Side-chain recognition between a minibinder and guanylate kinase

The starting design is a largely helical minibinder of 80 residues, and its target is guanylate kinase from Eubacteriales, the enzyme that phosphorylates GMP to GDP.

Target sequence: MGKIFCLMGKSSSGKDTIFKEINDDKDLDLKPIVSYTTRPKRINETNGVEYFFINTDELNKFEKENKVIEKRVYHTVHGDWFYGTINDGQIDLNKNNYLLITTLEAYKNLRDYFGDDKVCPFYIDIEDGIRLERALERERKQDKPNYDELCRRFIADNKDFSDENLSTLGINKFYINENLENCINDIKKDILKLIQ

Starting binder sequence: MRRRGRLSESEARRRLERVYKQAERELRRYDPNEPYYIESVLDNALDEIFRELGGRVDEFSDDELVEMMRRAYRRARRQQ

Predicted structure:
Amino acid sequence: MGKIFCLMGKSSSGKDTIFKEINDDKDLDLKPIVSYTTRPKRINETNGVEYFFINTDELNKFEKENKVIEKRVYHTVHGDWFYGTINDGQIDLNKNNYLLITTLEAYKNLRDYFGDDKVCPFYIDIEDGIRLERALERERKQDKPNYDELCRRFIADNKDFSDENLSTLGINKFYINENLENCINDIKKDILKLIQ
Amino acid sequence: MRRRGRLSESEARRRLERVYKQAERELRRYDPNEPYYIESVLDNALDEIFRELGGRVDEFSDDELVEMMRRAYRRARRQQ
């Protein structure tokens, strides 16, 4: 029985590097989930790659069929744009396991839709001083550094992934990324146990 | 005085699409969990720039156009 593995973490926690290493592991054979949107496709985008692009009528049909797992709506000069995850057959837990990076809210919505036993959280944590040092090192290498934005993101992440928010969602196991290789190996080990 | 060979509307839009992708990549470094918000704000900025400049986008460097989009994003976020 397949699982959905949700990687989460604050910016500069290493989650994107960890995602890539786990996603590239052919023995795990984890599949992506492609989001849906009602925004118009751009000329250089391909349906089914960046998003599945649908219209409002198609979205309404999915909503009536209870297939919309999570959604966000943004108000633009062209009207409202939906973004979300839809249970349209791309998610087949009889056949596949899936890996994605999520927010806490997206994890909650997936878990509520598929069940606690199908959606597995992986919160990547690192001490704030180390995380800030990593962010600063990266920013100093940019052509046009923006330290105010770095600080804003750092503070916003601490609000988004507060201990209270994590606890409310029952996320009690943290994967500590002080050593990248060890953190990756710990996550892969636990994924393998859950796939079996 | 006037430049012959101003970009057509389609050429101007294609150039702004490239600039959009560069701006999006840069903004995602600071708001990695907000890709949809970035897209919505930058789409508005692209349309505004296209309405104001049209074929005259050729008068600006990619860096100048990217900065126009980044400023629009910072304004939108401050109002949020």

The structures and outcomes described here are computed, so every effect on binding is a plausible estimate and not a measurement.

The binder's second helix lies against an aromatic surface formed by the target's Tyr51, Tyr74, Trp81 and Tyr83. Its first helix runs from target Arg42 to target Glu139, while the loop between these helices and part of the fourth helix meet a charged helical patch made of the target's Glu149, Arg152 and Arg153. Each mutant is made from the best design so far, called the parent, and is compared with it.

1. Y20R replaces a tyrosine in the binder's first helix that rests against target Arg42. The mutant scores far above the starting design and becomes the parent. The new arginine lies near Arg42 despite their like charges, and Arg42 changes salt-bridge partners, leaving binder Asp43 for binder Glu24. The gain may come from this rearrangement, since the approach of two positive side chains does not itself explain it.

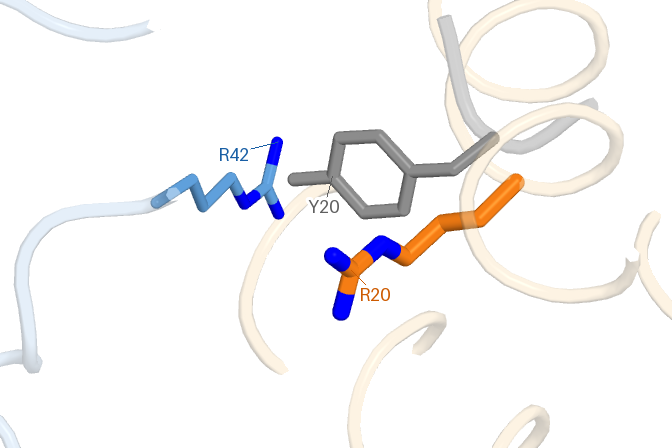
The Y20R substitution beside target Arg42, with the old side chain in gray, the new one in orange and the target residue in blue. Each close-up shows one of several predicted models, with close polar atoms joined by dashes; the text counts only contacts that most of the models share.

2. N44D puts a charge on a second-helix asparagine that touches target Thr76 and Val77 and hydrogen-bonds to the Val77 backbone. It scores about level with the parent, which is retained. Aspartate makes the same contacts, including the hydrogen bond, so this target loop seems to accept either an amide or a carboxylate of similar shape.

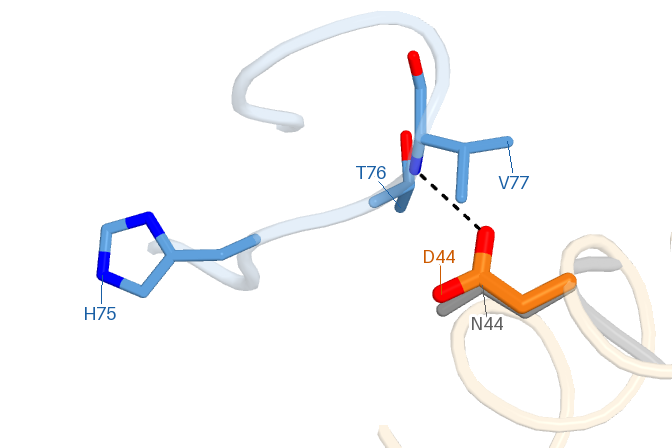
The N44D substitution with target His75, Thr76 and Val77.

3. E24A and R77Q are made together. In the parent, Glu24 of the first helix pairs with target Arg42, while Arg77 of the fourth helix pairs with target Glu149 and lies against target Arg152. This mutant scores far below the parent and is dropped. It cannot be placed reliably on the target, so its contacts are unknown. Losing charge pairs in separate parts of the interface may be responsible, but neither substitution can be singled out.

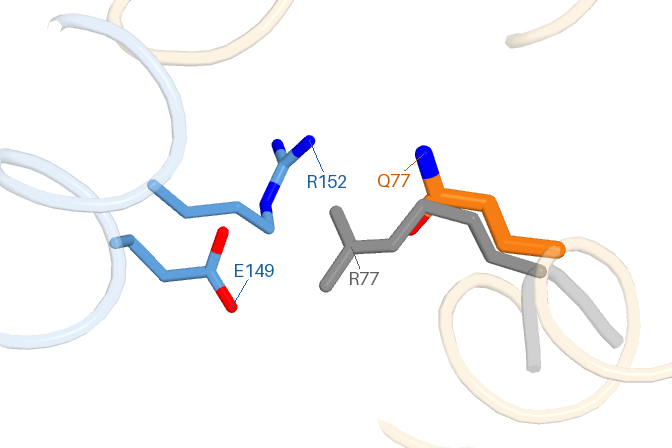
The R77Q substitution with target Glu149 and Arg152.

4. R77P changes only the binder arginine that contacts target Glu149 and Arg152. The result scores far below the parent, so arginine stays. Proline makes no lasting contact with the target, and in the binder's loop Pro32 parts from target Arg153 and Asn33 from target Thr103. Proline has little reach and lacks the backbone amide hydrogen that a helix uses, so it probably both removes packing and disturbs the fourth helix.

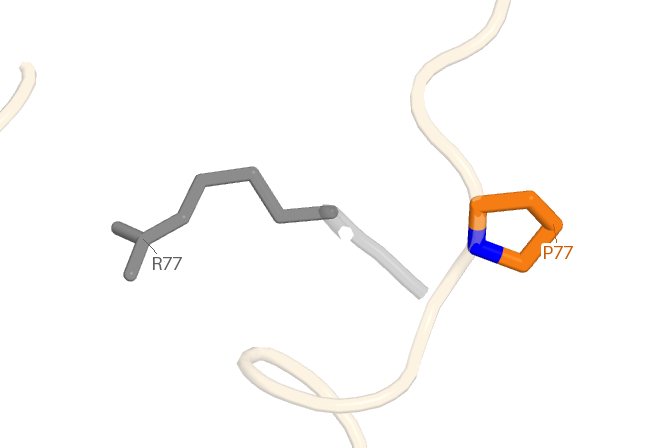
The R77P substitution, with the parent laid onto the mutant's pose and no target residue near enough to be drawn.

5. E39Y alters a second-helix glutamate that forms a salt bridge with target Arg39, hydrogen-bonds to target Tyr51 and Tyr83, and rests against Tyr51. Scoring far below the parent, the mutant is set aside. No dependable binding arrangement is predicted for it. A carboxylate can pair with an arginine while accepting hydrogen bonds from tyrosine hydroxyls, and a bulky neutral ring is presumably unable to fill that role.

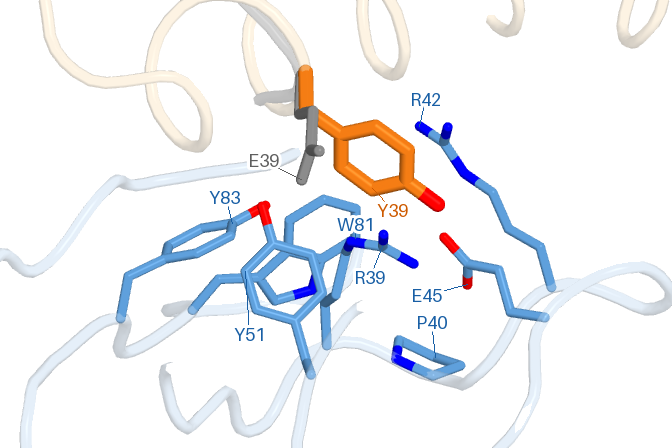
The E39Y substitution, laid onto the parent's pose, with target Arg39, Pro40, Arg42, Glu45, Tyr51, Trp81 and Tyr83.

6. K21N and D43A change the first and second helices, respectively. Binder Lys21 only grazes the target's Asn44, and binder Asp43 lies against target Trp81. The mutant scores above the parent, and both substitutions are carried forward along with Y20R. Asn21 now brushes target Arg42 and Ala43 keeps the contact with Trp81, although binder Asp47 loses its hydrogen bond to target His78. A methyl group may suit the indole ring better than a carboxylate that has lost its salt bridge, and alanine also favors a helix. The benefit cannot, however, be assigned to either substitution alone.

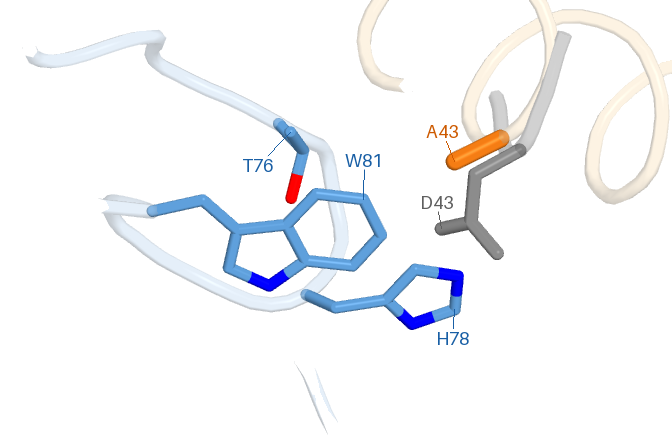
The D43A substitution with target Thr76, His78 and Trp81.

7. D63E lengthens an acidic side chain in the fourth helix that pairs with target Lys144. Mutant and parent score about the same, and aspartate is kept. Glutamate preserves the salt bridge and adds some packing against the lysine. A flexible lysine on a loop can probably accommodate an acid of either length.

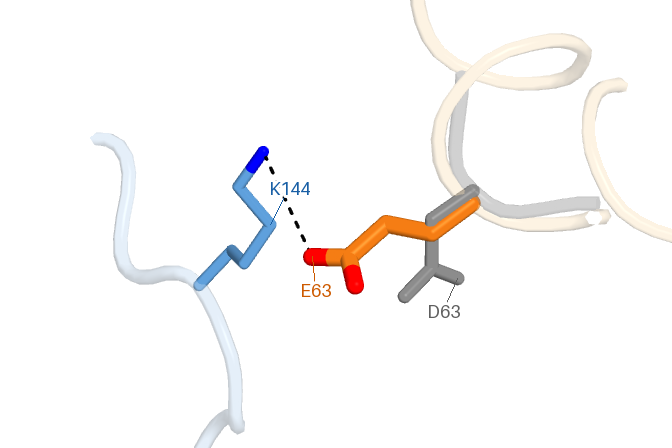
The D63E substitution with target Lys144.

8. R75Q removes a positive charge from a fourth-helix position that has no persistent contact with the target. The mutant scores on a par with the parent and is not adopted. Glutamine is no more engaged than arginine, which probably explains why the exchange matters so little.

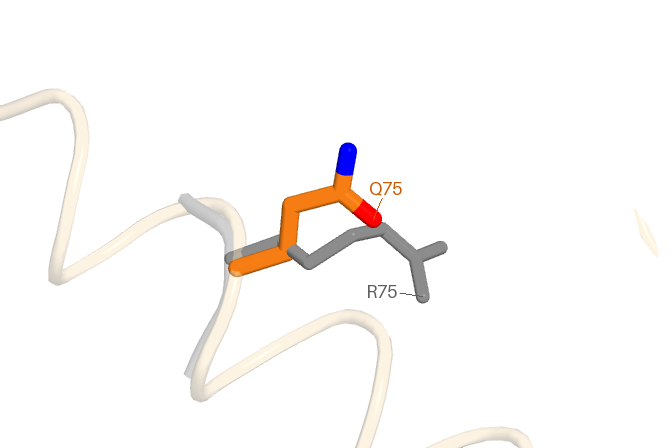
The R75Q substitution, with no target residue near enough to be drawn.

9. N33S shortens a binder loop residue that rests on target Thr103, and R74G removes a fourth-helix side chain that lightly touches target Glu149. Together they score below the parent and are discarded. Ser33 only skims target Arg153, while Gly74 remains in marginal contact with Glu149. Binder Tyr30 loses its backbone hydrogen bond to Arg153, and binder Arg77 gives up its salt bridge with Glu149 and comes near the like-charged Arg153. New contacts from binder Arg29 to target Gln142 and from binder Asn44 to target Val77 apparently do not compensate. Poorer loop packing, a helix loosened by glycine, or both could underlie the decline.

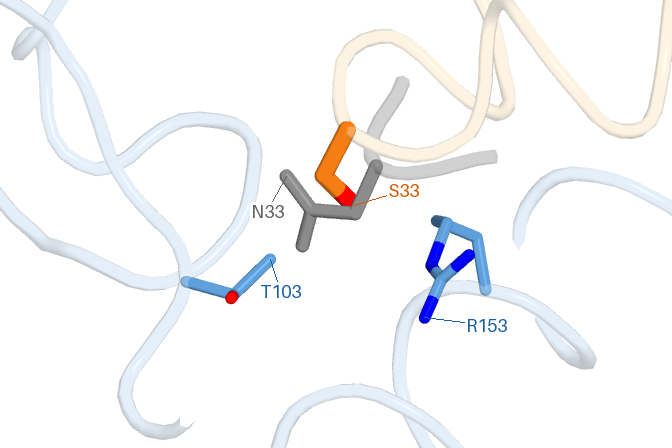
The N33S substitution with target Thr103 and Arg153.

10. R77W puts an indole ring in place of the arginine that pairs with target Glu149 and lies along target Arg152. The mutant scores roughly even with the parent, which stands. Tryptophan forms no salt bridge but packs against target Arg152 and Ala156. The binder's loop contacts also shift: among other changes, Pro32 reaches target Ser11, Asn33 leaves target Thr103, and Tyr30 loses its backbone hydrogen bond to target Arg153. Taken with R77P, this suggests that the charge at position 77 is dispensable if a large, helix-compatible side chain supplies packing instead.

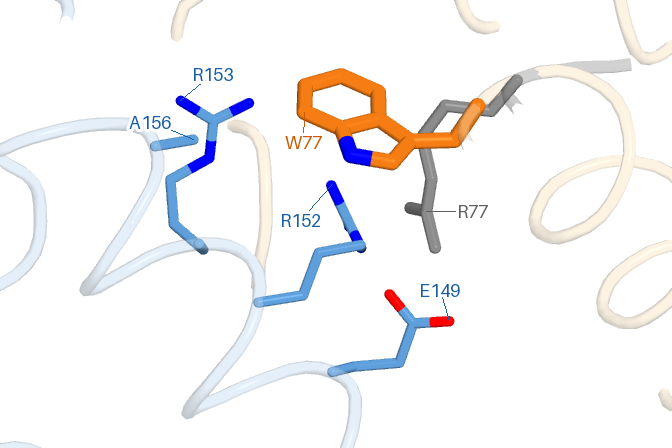
The R77W substitution with target Glu149, Arg152, Arg153 and Ala156.

11. R20L exchanges the first-helix arginine, which in the current parent lies against target Arg42, for a branched hydrocarbon. Leucine scores below arginine and is not kept. It makes only glancing contact with Arg42. Arginine thus outranks both tyrosine and leucine here, perhaps because its long, flexible chain and polar tip suit a charged neighborhood. Guanidinium groups can stack despite their charge, particularly when acids are close by.

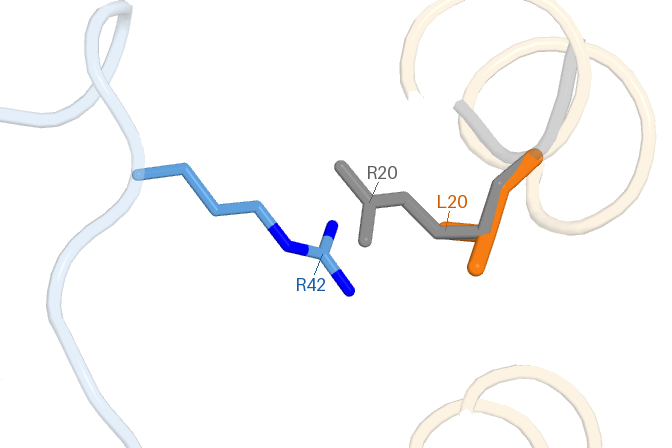
The R20L substitution with target Arg42.

12. E24Q and E39F neutralize two binder glutamates, the first paired with target Arg42 and the second held by target Arg39, Tyr51 and Tyr83. The double mutant scores far below the parent and goes no further. Its position on the target is too uncertain for contacts to be read. The resemblance to E39Y suggests that a ring at position 39 could suffice for the loss, although E24Q may contribute.

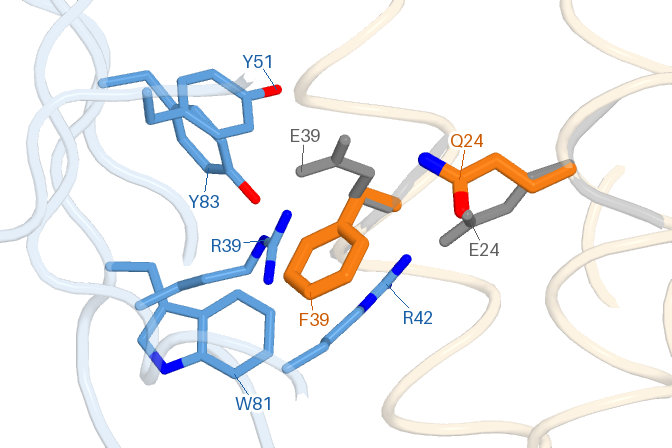
The E39F and E24Q mutant, laid onto the parent's pose, with target Arg39, Arg42, Tyr51, Trp81 and Tyr83.

13. R29P and N33H affect the end of the first helix and the loop after it. Binder Arg29 pairs with target Glu139, touches target Gln142 and lies near target Arg138, while binder Asn33 meets target Thr103. The combination scores below the parent, which remains in place. Pro29 has no stable contact with the target, whereas His33 hydrogen-bonds to target Asp157 and binder Tyr36 gains contact with target Arg72. The lost salt bridge and a proline in the helix may outweigh these additions, but the effect of histidine is not tested separately.

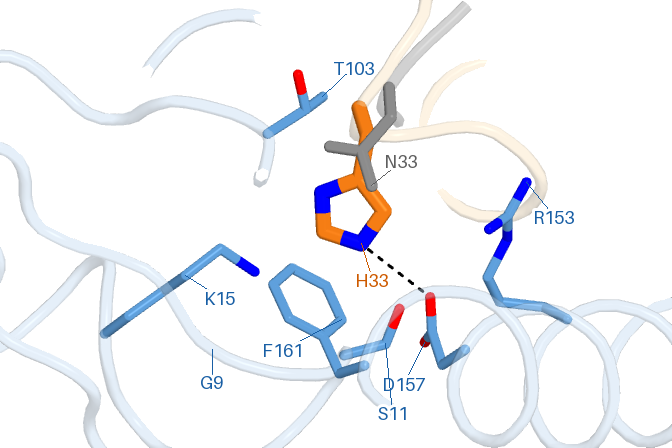
The N33H substitution with target Gly9, Ser11, Lys15, Thr103, Arg153, Asp157 and Phe161.

14. E24Y replaces a salt-bridge partner of target Arg42, and Y36W enlarges a second-helix tyrosine that hydrogen-bonds to target Ser35 and nestles among target Tyr51, Tyr74 and Tyr83. This mutant scores below the parent and is not retained. Tyr24 finds no regular partner on the target. Trp36 stays among the tyrosines and reaches target Arg72, but hydrogen-bonds to Tyr51 instead of Ser35, and binder Glu39 loses its packing against Tyr51. Either the missing charge pair or crowding by the larger ring could account for the result.

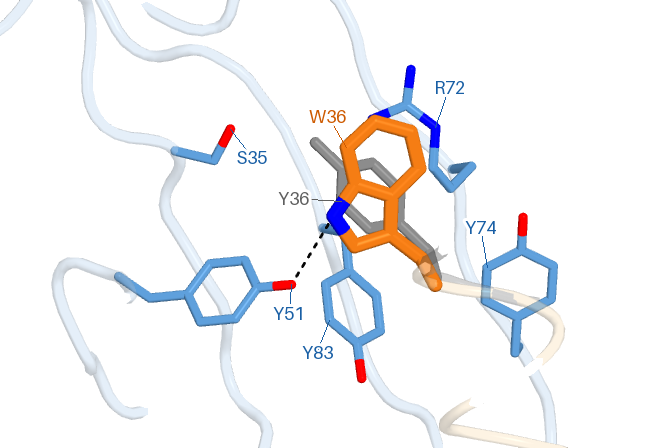
The Y36W substitution with target Ser35, Tyr51, Arg72, Tyr74 and Tyr83.

15. Y36V puts a small branched side chain in place of the same tyrosine, whose partners are target Ser35, Tyr51, Tyr74 and Tyr83. The mutant scores below the parent, and tyrosine is kept. Valine still touches the target's rings but cannot hydrogen-bond to Ser35. Binder Glu39 loses its packing against Tyr83, while binder Glu34 gains a salt bridge with target Arg72. Both replacements at position 36 forfeit the Ser35 bond and some Glu39 packing, which suggests that the size and the hydroxyl of tyrosine each suit this site.

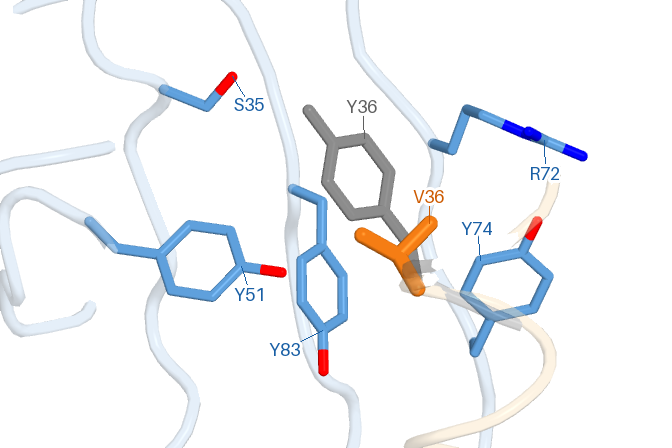
The Y36V substitution with target Ser35, Tyr51, Arg72, Tyr74 and Tyr83.

The best design overall is mutant 6, which carries Y20R, K21N and D43A. It scores far above the starting design, and its interface is predicted with confidence.

Final binder sequence: MRRRGRLSESEARRRLERVRNQAERELRRYDPNEPYYIESVLANALDEIFRELGGRVDEFSDDELVEMMRRAYRRARRQQ

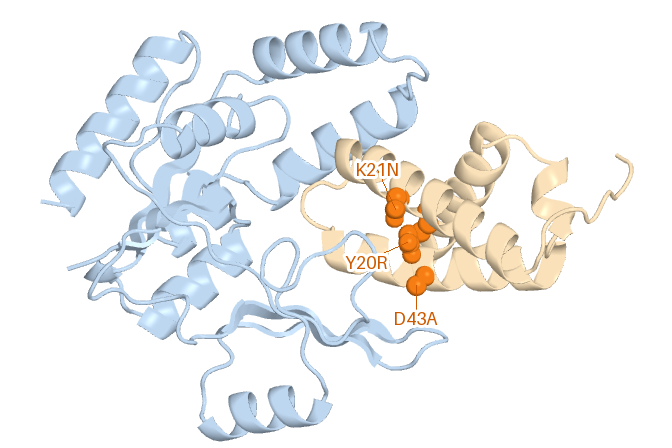
The whole final complex, with the target in pale blue, the binder in pale orange and the side chains changed by Y20R, K21N and D43A as orange spheres.

Against this target, the predictions favor a second helix that brings precise polar groups to an aromatic surface. Binder Glu39 meets target Arg39, Tyr51 and Tyr83, and binder Tyr36 fits among the target's tyrosines while bonding to Ser35. Beside target Arg42, they favor arginine at binder position 20 and probably glutamate at 24, although the latter is only ever changed alongside another residue. Alanine at 43, facing target Trp81, is favored in combination with asparagine at 21.

At the target's charged helical patch, binder position 77 appears to need a large side chain, either arginine or tryptophan, that packs against target Arg152. Paired substitutions also give some reason to keep binder Arg29, Asn33 and Arg74. There is latitude for asparagine or aspartate at 44, either acid at 63, and arginine or glutamine at 75. Predicted binding suffers with an aromatic ring at 39, valine at 36, tyrosine or leucine at 20, and proline at 77, and the other mutants that put proline or glycine into a helix suggest similar caution.